Antibody recognition of ribosomal protein bS16

The target is small ribosomal subunit protein bS16 from Flavisolibacter.

Target sequence: MPVKIRLQRHGSKKRPFYFIVVADARSPRDGKFIQKLGTYNPLTTPATVQLDRQKSLEWLHKGAQPTDTVRKILSYKGVLFLKHLLRGVSLGLFDEATAMTKFQSWHSEHEAQIRKRQEEAQRERRGRRNPPYQRRERRPAPGAGSEG

Starting antibody Fv, numbered sequentially along each chain: VH: QVQLQQSDAELVKPGASVKISCKASGYTTYFNIIHWVKQKPEQGLEWIGYINLFLGETKYNEKFKGKATLTADKSSSTAYMQLNSLTSEDSAVYFCKMISVRYWGQGTTLTVSS VL: DIVMTQSQKFMSTSLGNRVSVTCKASQNVKNLVAWFQQKPGQSPKTLIYSASNRYSGVPDRFTGSGSGTDFTLTINNVQSEDLAEYFCQQSYGAPLTFGGGTKLEIK

Structure prediction before any mutation:
Amino acid sequence: MPVKIRLQRHGSKKRPFYFIVVADARSPRDGKFIQKLGTYNPLTTPATVQLDRQKSLEWLHKGAQPTDTVRKILSYKGVLFLKHLLRGVSLGLFDEATAMTKFQSWHSEHEAQIRKRQEEAQRERRGRRNPPYQRRERRPAPGAGSEG
Amino acid sequence: QVQLQQSDAELVKPGASVKISCKASGYTTYFNIIHWVKQKPEQGLEWIGYINLFLGETKYNEKFKGKATLTADKSSSTAYMQLNSLTSEDSAVYFCKMISVRYWGQGTTLTVSS
Amino acid sequence: DIVMTQSQKFMSTSLGNRVSVTCKASQNVKNLVAWFQQKPGQSPKTLIYSASNRYSGVPDRFTGSGSGTDFTLTINNVQSEDLAEYFCQQSYGAPLTFGGGTKLEIK
């Protein structure tokens, strides 16, 4: 049981950036690792995660132990949900077709929520730079917020 | 759309071994689990077991433990079933399938004949 | 092992009619039943998963129903291309098991 999935710090002193790595538990945190699974940038809103879901799932299946922070990242990217769904199929809780449908539904909702949060963060930045005035133009953009 | 392509029919002698392949094309999601099914004329369908193409996880019908060995090559998305110590009772059509895919593999006919 | 029983081995019907193929499990399998269609000399293809969910490309005249132990595949407005053998399968417990099949013929 000597393999961990953990964050390896990179970036500068005031702007941290992380690799998500598989490493021997005895290796130094920021030293040698077996495989890079992705990256984590905590400074964006929402935080940016790039992750190879398939390789992450493979390592979890082999018994790699994620740290608490990596576990949250794996949950956020749906890897733990995939693991749960595969276990449910092998226990007879639902079939493979149902499991696929459940994941596709989660993924669609997850991507929509991320997009919404990104749009909210961008509006807040614009709002702070150019606060709206009480009086507005009478020529609103056609289809603003009313149509797709 | 995923399609399953199986290897060609085999004619073999009793006591031999055979390895049947099943290649998945048109990649699906993380649920690439290949099930193997035996069909003999007039005897219906029997489930042999499954293998996950990417994780290598297997599960077998107890009836086929020792008879069948399931392996996979994830780089080529190909599942394999090896059948050992063949007898005439092993003569059948063998299918691969994915539960999430409508169309089964085309089948591989195995004839064990002296 | 969970036994899946299709009590009718043969069924005859006329074009345009409704026919129901039944399948009974020896124990509760929830809704974890699939239905397959197999024509002579062909591999099977799946029609229904999770008792009632139709695969994409399956005509809507095929309807699955049931839960627990009793399951039914209903074919409305039978067409000539529906002449086939129909099998149920449970995926609730290993080993996964199939019904014995029901051959559908047109009079």

All structures and binding changes described here are computed predictions, not experimental observations.

Round 1 tests heavy-chain H35K+F54S+I99H. H35 hydrogen-bonds to target E96, I99 rests against that same glutamate, and F54 touches target Q54. The combination is computed to be unfavorable, so the starting design remains the incumbent. No reliable binding geometry emerges. Disturbed contacts around E96 may be responsible, but no single substitution can be blamed.

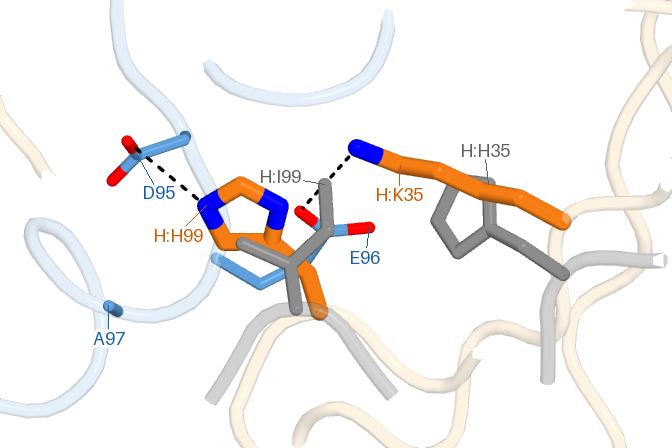
Heavy-chain H35K+I99H with target D95, E96 and A97, showing old side chains in gray, new ones in orange and target residues in blue. Here and below, any dashes link polar atoms that lie close in one sampled model; the discussion ignores those that don't recur across predictions.

Round 2 pairs heavy-chain F54L with light-chain Y92S. The phenylalanine lies against target Q54, while the tyrosine grazes target G92. The pair is predicted to boost binding and is carried forward. L54 touches both Q54 and E58 on the target, and S92 still only brushes G92. Leucine may fit this helix better, although the two effects are not separated.

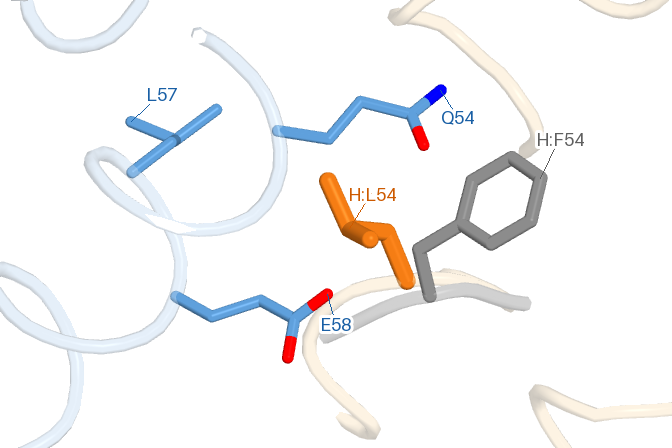
Heavy-chain F54L beside target Q54, L57 and E58.

In round 3, heavy-chain H35W replaces the histidine that hydrogen-bonds to target E96. The change is computed to be strongly unfavorable and is discarded. The variant cannot be placed with confidence. Since lysine here also accompanied a loss, histidine's compact shape and bonding geometry may be hard to reproduce.

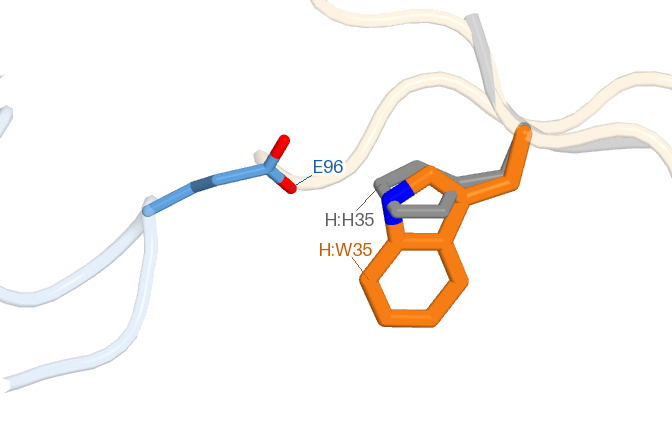
Heavy-chain H35W, overlaid on the incumbent's pose, with target E96.

Round 4 combines heavy-chain Y30N with light-chain S50Y. Y30 lies against target R53, Q54, L82 and F103, and S50 hydrogen-bonds to target D95 and T98. Predicted binding diminishes sharply, and the incumbent stays. There is no dependable structure, but asparagine plausibly covers too little surface, while tyrosine may crowd a small polar site.

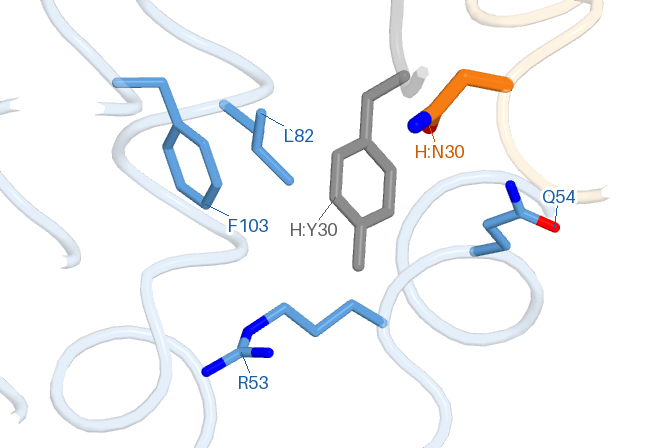
Heavy-chain Y30N, overlaid on the incumbent's pose, with target R53, Q54, L82 and F103.

Round 5 makes heavy-chain F31A. In the incumbent, this ring nestles among target L82, L85, L86, A99, M100 and F103. Alanine is predicted to diminish binding greatly and is not kept. Its contacts are uncertain, but a methyl group probably cannot fill the hydrophobic patch that the ring covers.

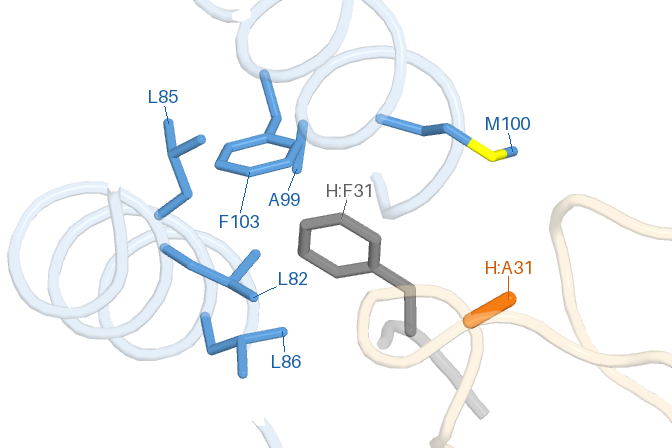
Heavy-chain F31A among target L82, L85, L86, A99, M100 and F103.

Round 6 tries heavy-chain F31I+N52D, changing the same ring and an asparagine that skims target L86. The pair is computed to be highly unfavorable and is dropped. I31 retains target L82, L86, A99 and M100 and adds E96, but loses L85 and F103, while D52 finds no lasting partner. Hydrophobicity without the ring's shape may be insufficient, though the added negative charge could also contribute.

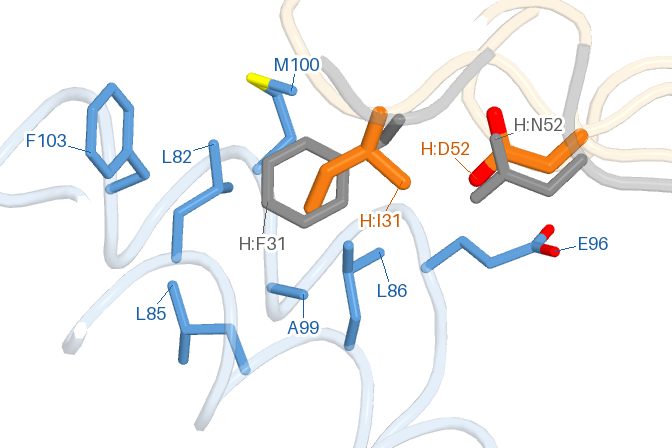
Heavy-chain F31I+N52D with target L82, L85, L86, E96, A99, M100 and F103.

In round 7, heavy-chain L55R alters a leucine that touches target L57, E58 and H61. Binding is predicted to diminish greatly, so leucine stays. No trustworthy arrangement is found. Although arginine could in principle pair with E58, the site seems to prefer compact nonpolar packing.

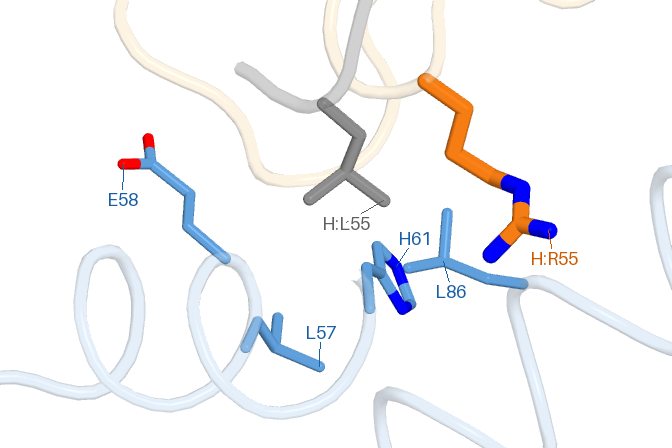
Heavy-chain L55R near target L57, E58, H61 and L86.

Round 8 introduces heavy-chain L54Y where leucine meets target Q54 and E58. The substitution is computed to be roughly neutral, and the incumbent is retained. Tyrosine touches the same residues, suggesting that reaching both matters more than whether the side chain is aromatic.

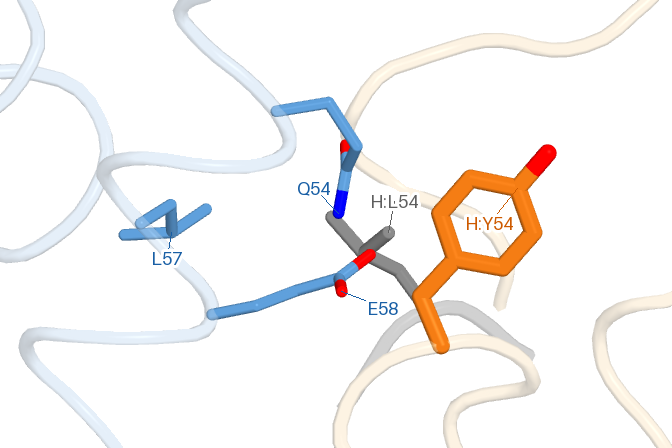
Heavy-chain L54Y beside target Q54, L57 and E58.

Round 9 joins heavy-chain L55T to light-chain S50P. L55 leans on target L57, E58 and H61, and S50 hydrogen-bonds to target D95 and T98. Together they are computed to be strongly unfavorable, and neither is kept. The complex is too uncertain to interpret, but threonine offers less nonpolar surface than leucine, and proline lacks serine's hydrogen-bond donors.

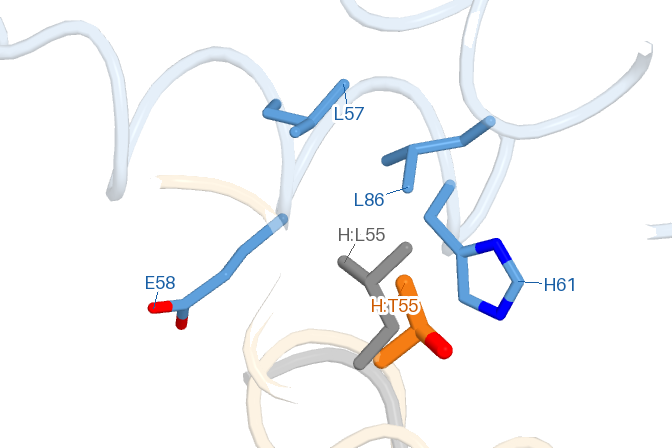
Heavy-chain L55T, overlaid on the incumbent's pose, with target L57, E58, H61 and L86.

Round 10 tests heavy-chain E57F with light-chain S50N. E57 rests against target H61, while S50 bonds to target D95 and T98. The pair is predicted to diminish binding and is set aside. F57 spreads across target L57, E58 and H61, and N50 bonds instead to the backbone of target L93. The antibody shifts: heavy-chain F31 and M98 reach target E96, and heavy-chain L55 reaches target Q54. However, heavy-chain Y30 leaves target R53, and both Y30 and F31 leave target F103. The new contacts apparently do not repay those displaced.

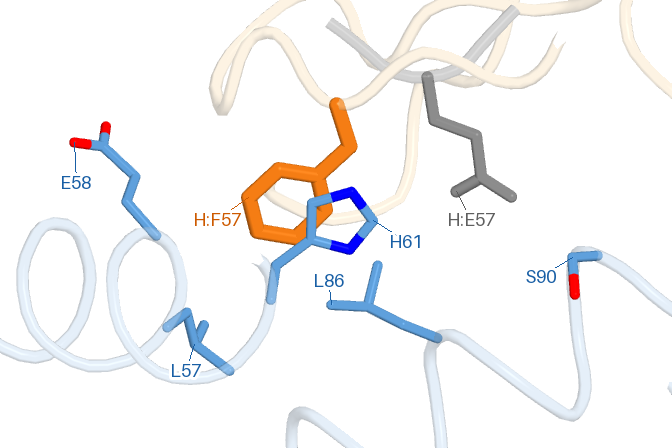
Heavy-chain E57F with target L57, E58, H61, L86 and S90.

Round 11 makes heavy-chain Y30L, replacing the tyrosine against target R53, Q54, L82 and F103. The computed effect is unfavorable, so tyrosine remains. Leucine keeps all the same neighbors, so the contacts alone do not explain the loss. A broad ring with a hydroxyl may better suit this partly polar surface.

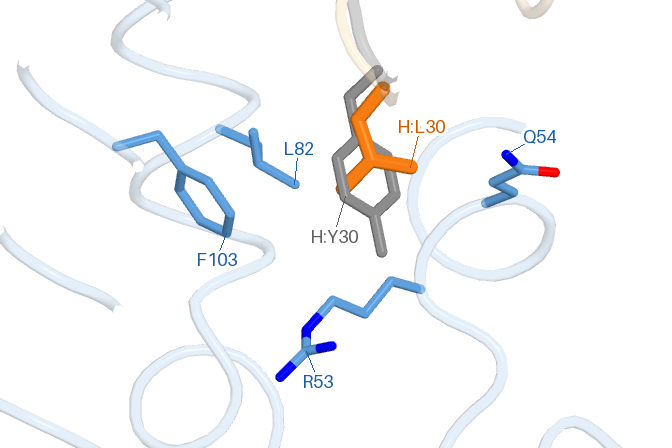
Heavy-chain Y30L against target R53, Q54, L82 and F103.

Round 12 applies heavy-chain F31P+I33G. F31 occupies the hydrophobic patch around target L86 and M100, and I33 touches target E96. This variant is predicted to diminish binding severely and is rejected. No convincing pose results. Both substitutions remove packing surface, and either could alter the loop's backbone shape.

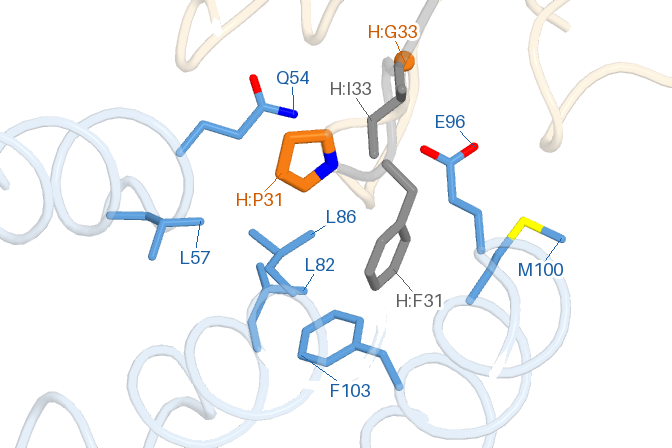
Heavy-chain F31P+I33G with target Q54, L57, L82, L86, E96, M100 and F103.

Round 13 combines heavy-chain F31Y+S100R with light-chain K30N. F31 fills the hydrophobic patch, S100 touches target M100, and K30 grazes target G92 and L93. The set is computed to be unfavorable, leaving the incumbent in place. Y31 contacts only target L86, E96 and M100, and neither R100 nor N30 holds a stable contact, though heavy-chain L54 gains target L57. The tyrosine hydroxyl may be poorly accommodated in the patch, but its effect is not isolated.

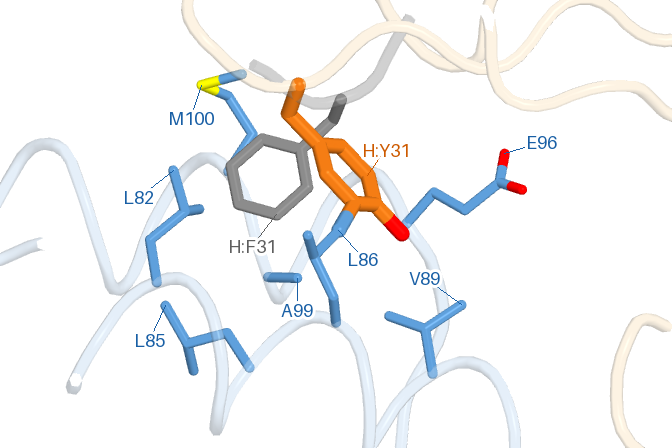
Heavy-chain F31Y among target L82, L85, L86, V89, E96, A99 and M100.

Round 14 brings heavy-chain I33L+E57D together with light-chain S91T. I33 touches target E96, E57 touches target H61, and S91 just reaches target D95. The combination is predicted to boost binding and becomes the incumbent. L33 still meets E96, D57 now hydrogen-bonds to H61, and T91 both rests against and hydrogen-bonds to D95, which loses its bond to light-chain S50. Better placed polar groups are a plausible explanation, though the credit cannot be divided.

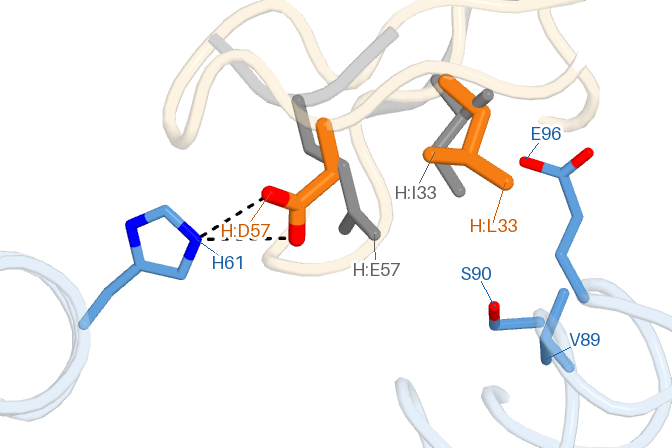
Heavy-chain I33L+E57D with target H61, V89, S90 and E96.

Round 15 makes light-chain N31K, at an asparagine with no persistent target contact. The substitution is computed to be favorable and is kept. Lysine has no regular partner either, and heavy-chain F31 loses touch with target L85, so the contacts do not explain the gain. Longer-range attraction to the acidic target residues D95 and E96 is one possibility.

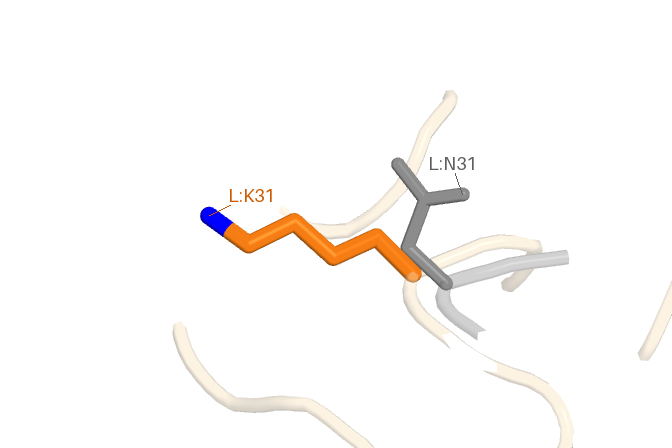
Light-chain N31K, with no target residue close enough to be drawn.

The best design overall carries heavy-chain I33L+F54L+E57D and light-chain N31K+S91T+Y92S. Together these are predicted to boost binding greatly over the start, with moderate confidence in the modelled interface.

Final sequence: VH: QVQLQQSDAELVKPGASVKISCKASGYTTYFNLIHWVKQKPEQGLEWIGYINLLLGDTKYNEKFKGKATLTADKSSSTAYMQLNSLTSEDSAVYFCKMISVRYWGQGTTLTVSS VL: DIVMTQSQKFMSTSLGNRVSVTCKASQNVKKLVAWFQQKPGQSPKTLIYSASNRYSGVPDRFTGSGSGTDFTLTINNVQSEDLAEYFCQQTSGAPLTFGGGTKLEIK

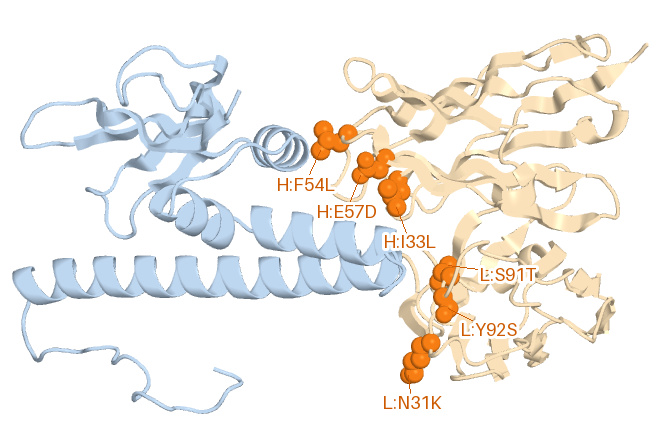
The final complex, with the target in pale blue, the antibody in pale orange and side chains that differ from the start as orange spheres.

The predictions favor a binder anchored by neighboring heavy-chain aromatic residues. Phenylalanine at 31 covers target L82, L86, A99, M100 and F103. Tyrosine at 30 spans target R53, Q54, L82 and F103, hydrogen-bonding to R53 in the final model. Alongside them, heavy-chain 55 favors leucine against target L57, E58 and H61, whereas heavy-chain 54 accepts leucine or tyrosine.

Around this core, the predictions favor modestly sized hydrogen-bonding partners: heavy-chain H35 for target E96, heavy-chain D57 for target H61, and light-chain T91 for target D95. Heavy-chain L33 and I99 flank E96, heavy-chain K74 forms a salt bridge with target E58, and heavy-chain K59 bonds to the backbone of target S90. Lysine is also favored at light-chain 31, outside the direct contacts.

The clearest changes to avoid, each computed to be unfavorable alone, are heavy-chain F31A, H35W and L55R and, less severely, Y30L. Other replacements of heavy-chain F31, and those of light-chain S50, also warrant caution, although their predicted losses come only from combinations.